# Reading mutations in a minibinder against a MarR family transcriptional regulator

The target is a transcriptional regulator of the MarR family from Micrococcales, possibly a single domain of it.

Target sequence: MPGYLPLDLTLACSRFARLAARRADVGVSSVTWRVAAAIDQHGELSISAIAALENVTRPTTTTVVQRLEELGLVRRRTDPSDSRSSLVSLTELGSERLTAWRTQVGDEVEGLLAGLDAAERATLADAVDLLDRLLAEADSAPRRIPAAAPTAAGSDEGVPARPRADDR

Starting binder, 63 residues: SNLSIEEKKELIRKARIRFKKAQEYADNVALSPDAKNPPIFEAAADILDDASYHLDITLLLYA

Predicted starting complex, target first:
């Protein structure tokens, strides 16, 4: 449905990523995999940092980390700067399982694409190339200040207002 | 959109309440013996994730 492309694109991408992740999500919640992905991206994180990044409470974060630890996907060590806090990192198995989960997401999406003809698939490939370019430019350029600024900047701002948009 | 300003505000308010309740429920599970039962905790985490996503979409559409 045509309308305002920036909003329509954002919404379509968010809904598509959510559908794909939910189809791959078996026995382990999307929150749990999202925490694993945050640890992967940052290398090692405290419980408090994970809670802030994912905009979830500390009790819930602790239980998610305990679940990941029970599965052998993370390990803890005492934070040398705060003896009552743990630093959490992925195990080798954790990195392998996160990669496998991402592959399973790709396999689910391949099934969704199966009904598309060659021209439709080429259109999507072009769209992916454009999105990758736009994301790369956003990372390397000074940020422009948009008129509507209450986006969930998400984890690195630590603002407790809203979680980041779900782009998975 | 065909929604009035008041209707948009009501949808956002309801989505925020749903998210708050889902977070409180997940915390209650996490602070109870049920935290050690993965099916129970994973279900609470899914409810929280669904409410969070619903709020994000609602804000994107109507904020």
């Amino acid at each position: 449905m045509p309308g305002y492309l920036p909003l329509d694109l954002t919404l379509a991408c968010s809904r598509f990523a959510r559908l794909a992740a939910r189809r791959a999500d078996v026995g382990v919640s999307s929150v749990t995999w999202r925490v694993a992905a945050a640890i992967d991206q940052h290398g090692e994180l405290s419980i408090s940092a994970i809670a802030a990044l994912e905009n979830v409470t500390r009790p819930t974060t602790t239980t998610v980390v305990q679940r990941l630890e029970e599965l052998g996907l993370v390990r803890r060590r005492t934070d040398p700067s705060d003896s009552r806090s743990s630093l959490v990192s992925l195990t080798e198995l954790g990195s392998e399982r996160l990669t496998a989960w991402r592959t399973q997401v790709g396999d689910e999406v391949e099934g969704l694409l199966a009904g598309l003809d060659a021209a439709e698939r080429a259109t999507l490939a072009d769209a992916v190339d454009l999105l990758d370019r736009l994301l790369a430019e956003a990372d390397s350029a000074p940020r422009r200040i948009p008129a509507a600024a209450p986006t969930a900047a998400g984890s690195d701002e630590g603002v407790p207002a809203r979680p980041r948009a779900d782009d998975r | 959109s065909n929604l009035s300003i008041e209707e948009k505000k009501e949808l956002i308010r309801k989505a925020r309440i749903r998210f708050k309740k889902a977070q409180e429920y997940a915390d209650n599970v996490a602070l109870s013996p049920d935290a050690k039962n993965p099916p129970i905790f994973e279900a609470a985490a899914d409810i929280l994730d669904d409410a969070s996503y619903h709020l994000d979409i609602t804000l994107l559409l109507y904020a």

The structures and the outcomes below all come from computation, not from the bench, so real binding may turn out differently.

## Candidate 1: F19M and L60I

This candidate changes two binder residues, Phe19 in helix 1 and Leu60 in helix 2. For the F19M and L60I variant, the interface with the target is predicted to bind no differently from the starting design, which stays the best design so far.

In the starting design, Phe19 only grazes the target's Asn55, and Met19 has no lasting contact at all. Leu60 sits against the target's Leu7, Thr10 and Leu11. Ile60 keeps Thr10 and Leu11 but lets go of Leu7. Isoleucine is as oily as leucine and about the same size, which probably explains why so little changes there. Since the two mutations came together, their separate effects can't be read.

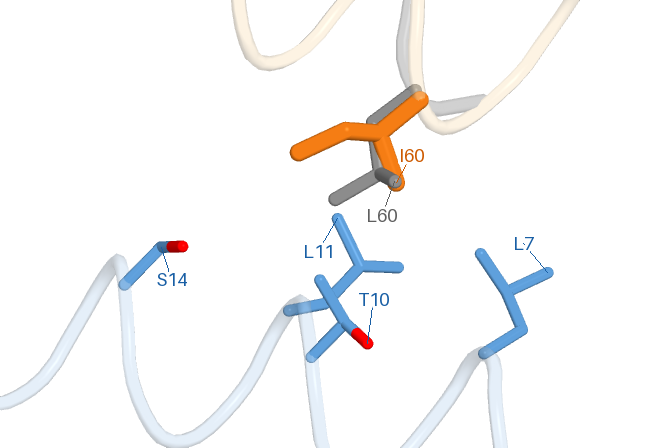
Close-up of L60I near the target's Leu7, Thr10, Leu11 and Ser14, with the old side chain in gray, the new one in orange and the target's residues in blue. Only one of the repeated predictions is pictured each time, with dashes for its possible hydrogen bonds; a bond that most other predictions lack is treated as absent in the text.

## Candidate 2: D56E

Here Asp56, in helix 2 of the binder, becomes glutamate. With D56E, the predicted affinity of the binder for the target stays about where it was, and the best design so far is unchanged.

Asp56 lies at the edge of the interface, with only light contact to the target's Ala165 and Asp166. Glu56 touches Ser14 and Pro163 instead, just as lightly. Elsewhere, the binder's Phe41 loses its contact with Thr60, and Leu60 loses Leu7. The mutation keeps the negative charge and adds only a little length, so a small effect at such a marginal position seems reasonable.

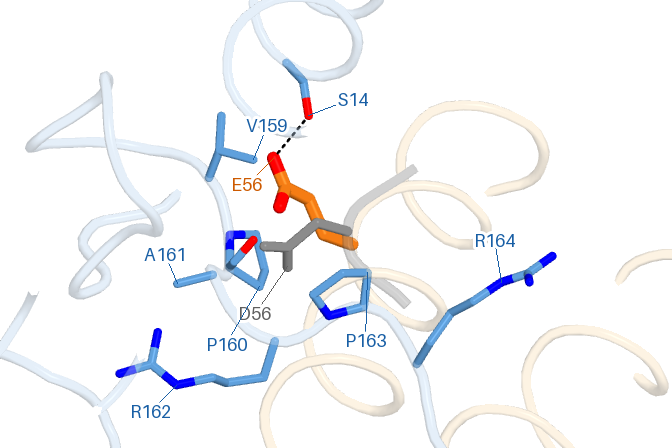
Close-up of D56E with the target's Ser14 and the stretch from Val159 to Arg164.

## Candidate 3: D50M

Asp50 is also in helix 2, and this mutation swaps it for methionine. Relative to the best design so far, D50M is predicted to bind far worse, so Asp50 stays.

Before the change, Asp50 forms salt bridges with two target arginines, Arg18 and Arg22. With Met50, the model can't settle on a reliable placement of the binder, so there are no new contacts to interpret. The likely reason is charge: methionine is neutral and can't pair with either arginine.

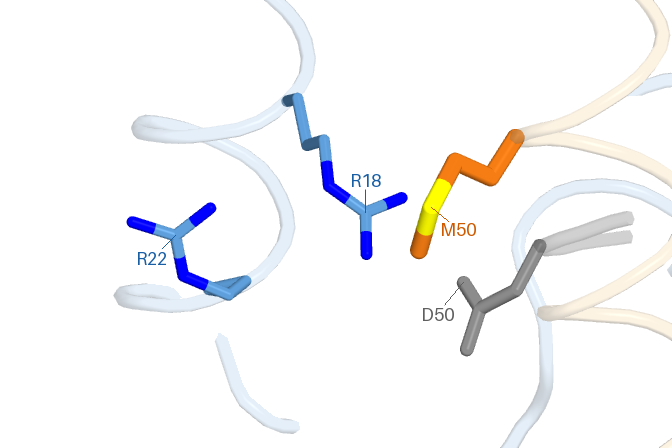
Close-up of D50M beside the target's Arg18 and Arg22.

## Candidate 4: A35V

Ala35 sits in the loop between the binder's two helices, and valine takes its place here. Were the binder to take on A35V, the expected result would be essentially no change in binding. The best design so far keeps its alanine.

Ala35 makes only slight contact with the target's Thr63. Val35 is bulkier and rests properly against that threonine, but the binder also shifts in its modelled position. One extra contact doesn't guarantee a gain, and the contacts don't show what might be offsetting it.

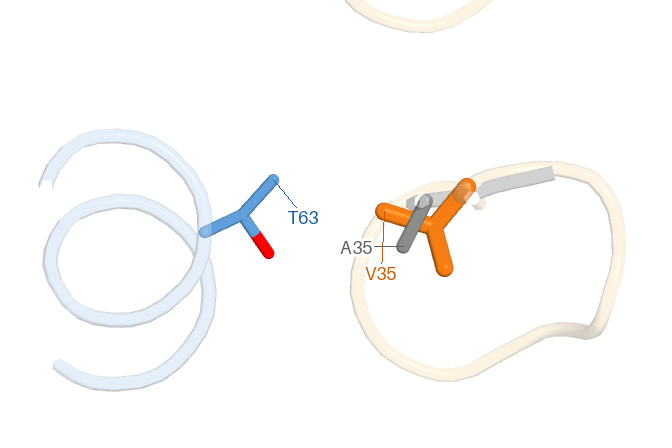
Close-up of A35V next to the target's Thr63.

## Candidate 5: E42L

Glu42 is near the start of helix 2, and this mutation turns it into leucine. As a variant of the best design so far, E42L is predicted to be a far weaker binder of the target, and it is dropped.

Glu42 is a busy residue. It lies against the target's Val28, hydrogen-bonds to the side chains of Ser29 and Thr32 and to the backbone of Ser29, and forms a salt bridge with Arg67. For Leu42 the model offers no dependable pose. Leucine can neither hydrogen-bond through its side chain nor carry a charge, which probably leaves these polar partners unsatisfied.

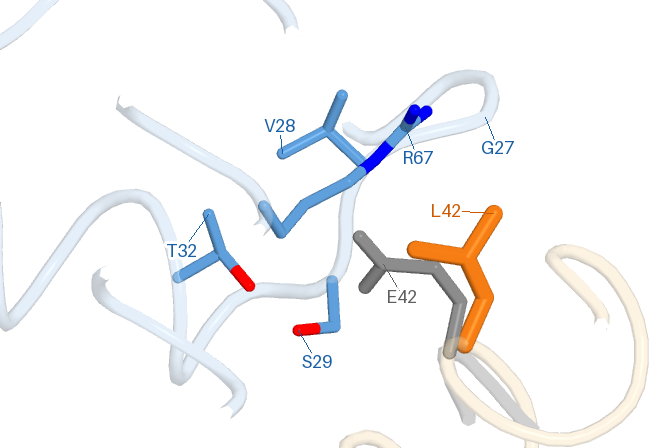
Close-up of E42L, laid onto the earlier design's pose, with the target's Gly27, Val28, Ser29, Thr32 and Arg67.

## Candidate 6: L55Y

Leu55, in helix 2, becomes tyrosine. Put simply, L55Y is predicted to make this binder stick to the target just about as before, so the best design so far doesn't change.

Neither Leu55 nor Tyr55 holds a steady contact with the target. The one recorded gain is elsewhere, where the binder's Phe19 now rests on the target's Val159. A side chain that doesn't engage the target has little direct influence on binding, which fits the flat result.

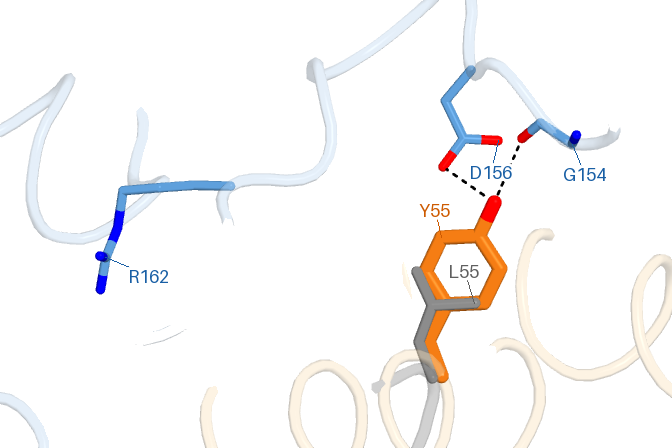
Close-up of L55Y with the target's Gly154, Asp156 and Arg162.

## Candidate 7: D27L

This mutation replaces Asp27, in helix 1, with leucine. For the D27L variant, the interface with the target is predicted to bind far worse, and Asp27 is kept.

Asp27 hydrogen-bonds to the target's Thr57 and Thr60 and also sits against Thr57 and Pro59. With Leu27, the predicted complex has no pose worth trusting. Leucine's side chain can't form hydrogen bonds, so losing both threonine partners is the most likely cause.

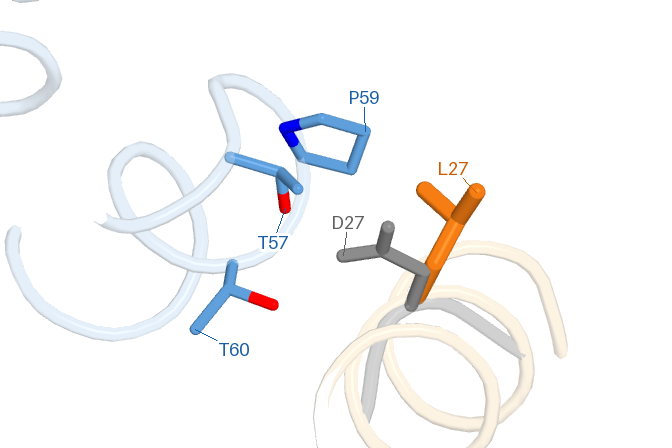
Close-up of D27L, laid onto the earlier design's pose, with the target's Thr57, Pro59 and Thr60.

## Candidate 8: L61Y

Leu61, close to the end of helix 2, is changed to tyrosine. With L61Y, the predicted affinity of the binder for the target stays roughly where it was. Leucine remains in the best design so far.

Leu61 lies against the target's Leu11, and Tyr61 does the same. The binder's Tyr53 also picks up a contact with Ser14. Tyrosine's ring is largely nonpolar, so it can plausibly stand in for leucine against another leucine.

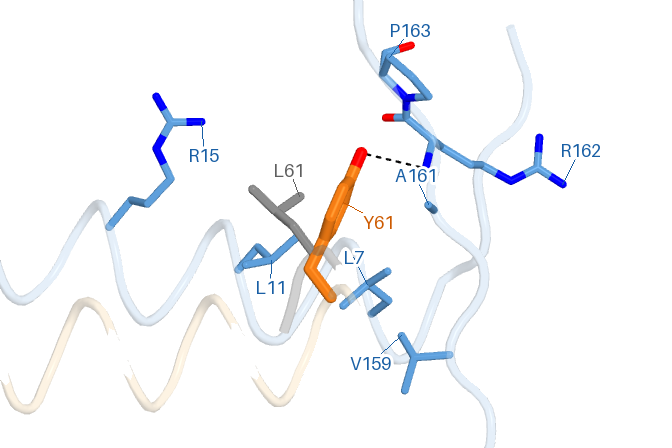
Close-up of L61Y with the target's Leu7, Leu11, Arg15, Val159, Ala161, Arg162 and Pro163.

## Candidate 9: A30T and L61W

Two mutations come together again: Ala30 in helix 1 becomes threonine, and Leu61 in helix 2 becomes tryptophan. Relative to the best design so far, the A30T and L61W pair is predicted to bind worse, and neither mutation is kept.

Ala30 rests on the target's Pro59, and Leu61 rests on Leu11. The model gives no firm placement for the double variant. Both new side chains are larger than the old ones, so crowding is possible, but nothing here shows which one does the harm. L61Y says only that tyrosine is tolerated at 61, not that tryptophan would be.

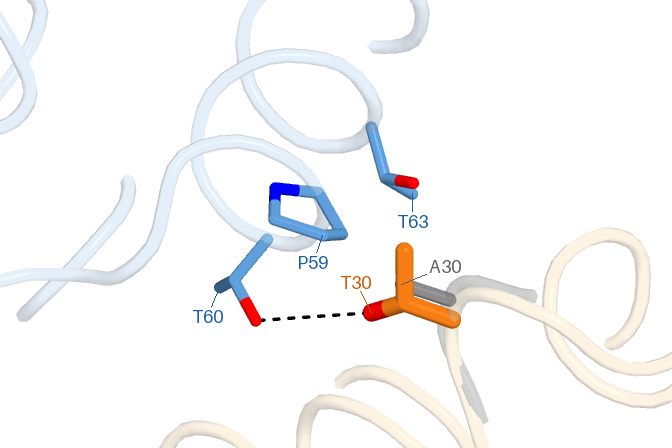
Close-up of A30T with the target's Pro59, Thr60 and Thr63.

## Candidate 10: A45V

Ala45 is in helix 2, facing the target, and this mutation makes it valine. Were the binder to take on A45V, the predicted result would be an improvement in binding. This variant becomes the best design so far.

Both Ala45 and Val45 sit against the target's Val31, so the list of contacts is the same. Valine is larger and more oily than alanine, and probably covers its nonpolar neighbor better.

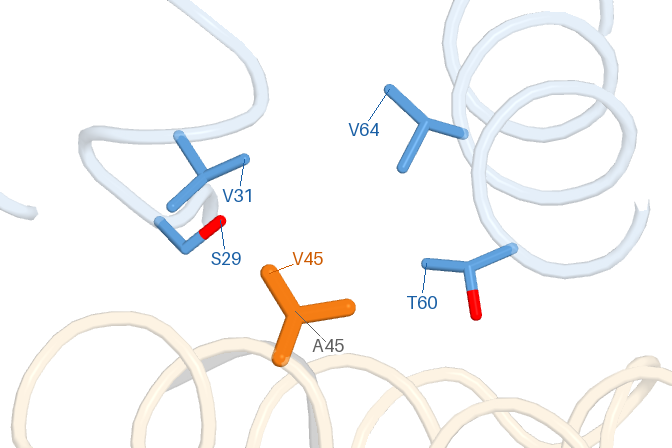
Close-up of A45V with the target's Ser29, Val31, Thr60 and Val64.

## Candidate 11: A26E

Ala26, in helix 1, is replaced by glutamate. As a variant of the best design so far, A26E is predicted to be a far weaker binder of the target, so the alanine stays.

Ala26 barely reaches the target's Thr60, so no strong contact is being given up. With Glu26, the model again finds no reliable pose. The trouble probably comes from what is added: a longer, charged side chain at a spot that held a very small one.

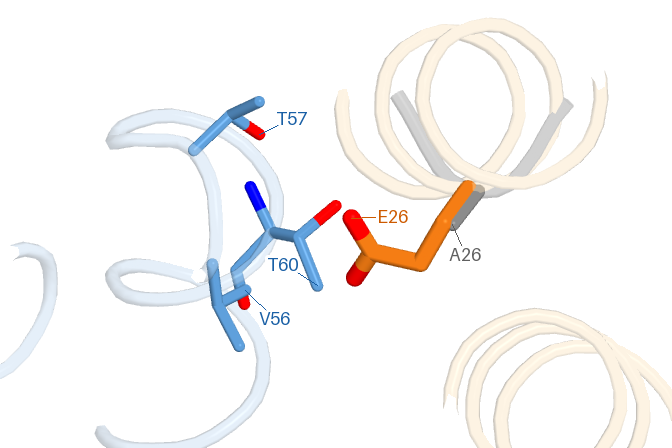
Close-up of A26E, laid onto the earlier design's pose, with the target's Val56, Thr57 and Thr60.

## Candidate 12: E42V

This is a second nonpolar replacement for Glu42, now valine. Put simply, E42V is predicted to make this binder stick to the target much less tightly, and it is not kept.

Glu42 still has the contacts described for E42L: Val28, Ser29, Thr32 and the salt bridge with Arg67. Val42 leaves the model without a confident arrangement. Valine is smaller than leucine but is predicted to fare just as badly, which suggests that lost polarity and charge matter more here than size.

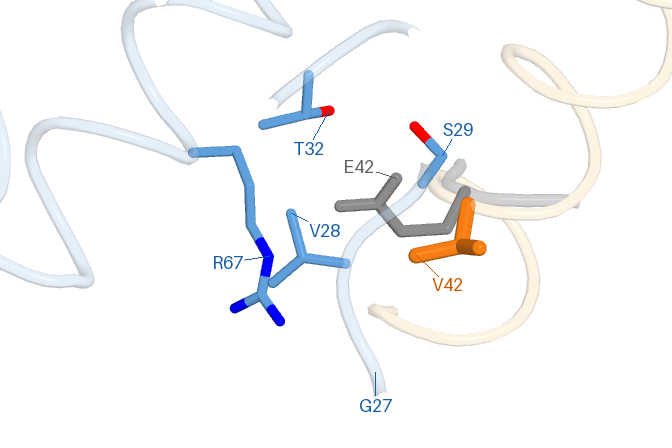
Close-up of E42V, laid onto the earlier design's pose, with the target's Gly27, Val28, Ser29, Thr32 and Arg67.

## Candidate 13: E42D

The same position now takes aspartate, which is one carbon shorter than glutamate. For the E42D variant, the interface with the target is predicted to bind about the same, and the best design so far keeps Glu42.

Asp42 holds on to the salt bridge with Arg67 but loses the listed contacts with Val28, Ser29 and Thr32. Set beside the leucine and valine variants, this suggests that a negative charge is the main requirement at position 42.

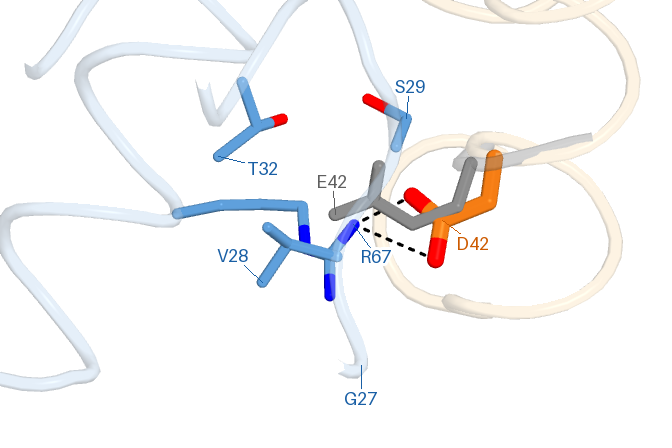
Close-up of E42D with the target's Gly27, Val28, Ser29, Thr32 and Arg67.

## Candidate 14: V29I and S52Q

Val29 in helix 1 becomes isoleucine, and Ser52 in helix 2 becomes glutamine. With V29I and S52Q, the predicted affinity of the binder for the target rises. Both mutations enter the best design so far, alongside Val45.

Residue 29 has no steady contact with the target before or after. Ser52 has none either, but the side chain of Gln52 hydrogen-bonds to the backbone of the target's Asn55. Glutamine's longer polar side chain offers a plausible reason for the gain, though the pair was never split, so V29I may contribute too.

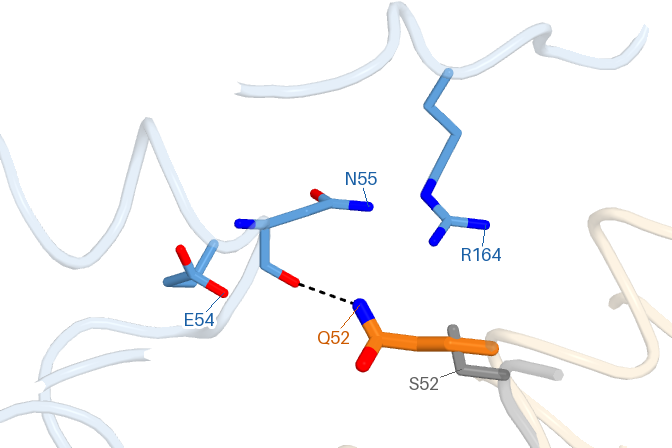
Close-up of S52Q with the target's Glu54, Asn55 and Arg164.

## Candidate 15: V45L

Position 45 changes again, from valine to leucine. Relative to the best design so far, V45L is predicted to bind better, and it takes over as the best design so far.

Val45 touches only Val31 on the target. Leu45 reaches Ser29, Val31 and Val64. Elsewhere in the binder, Ala30 gains contact with Thr63, and Phe41 gains contact with Arg67. The larger nonpolar side chain probably covers more of the two target valines.

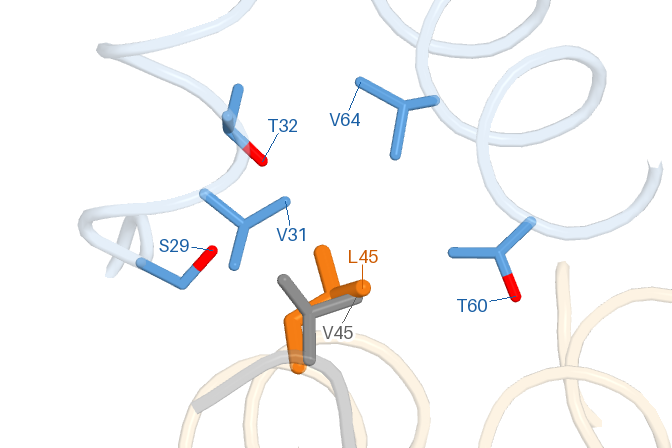
Close-up of V45L with the target's Ser29, Val31, Thr32, Thr60 and Val64.

## Candidate 16: L45N

Leu45 now becomes asparagine, which is polar. Were the binder to take on L45N, the predicted result would be a large loss of binding, so leucine stays.

Asn45 still touches Val31 but no longer Ser29 or Val64, and the whole pose shifts. Ala30 moves from Thr63 to Pro59 and loses its backbone hydrogen bond to Thr63, while the salt bridge between the binder's Lys36 and the target's Glu70 disappears. Asp46 gains a contact with Ser29. A polar side chain is probably a poor match for the target's valines.

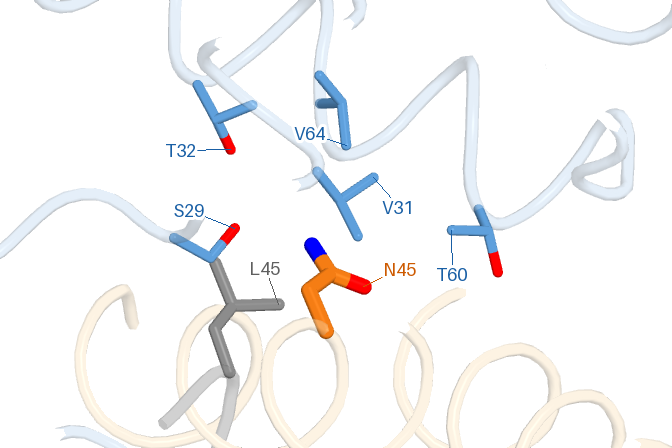
Close-up of L45N with the target's Ser29, Val31, Thr32, Thr60 and Val64.

## The overall best design

The best design overall is the one from candidate 15, which carries V29I, A45L and S52Q relative to the start. It is predicted to bind far better than the starting design, with a confident modelled interface.

Final sequence: SNLSIEEKKELIRKARIRFKKAQEYADNIALSPDAKNPPIFEAALDILDDAQYHLDITLLLYA

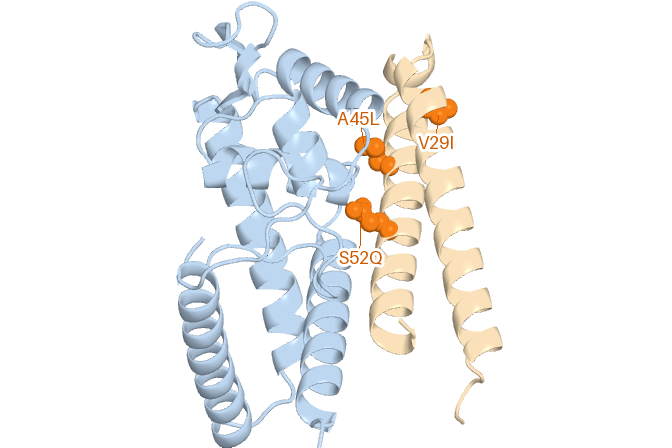
The whole final complex, with the target in pale blue, the binder in pale orange and the side chains that differ from the start as orange spheres.

## What this target wants from a binder

The predictions favor acids opposite the target's arginines. Asp50 pairs with Arg18 and Arg22, and replacing it with methionine is predicted to be costly. Asp49 makes similar salt bridges, with Arg18 and Arg34 in the final model, but was never tested. Position 42 is predicted to accept glutamate or aspartate, but neither leucine nor valine.

Position 27 favors a side chain that can hydrogen-bond to Thr57 and Thr60. Aspartate does this in the model, and leucine, the only replacement tried, cannot.

Position 45 wants a nonpolar side chain with some bulk, facing Val31 and Val64. Predicted binding improves from alanine to valine to leucine, then collapses with asparagine. At the far end of helix 2, positions 60 and 61 lie against a nonpolar patch around Leu11. Tyrosine at 61 looks tolerable, and so does isoleucine at 60, though that one was tried only alongside F19M. Neither brings a predicted gain.

Glutamine at 52 is worth keeping for its hydrogen bonding near Asn55, with the caveat that it arrived together with V29I. Avoid glutamate at position 26, and be wary of added bulk at 30 and 61 together, since that pair was never separated. The changes tried at the fringe, at 35, 55 and 56, are predicted to matter little.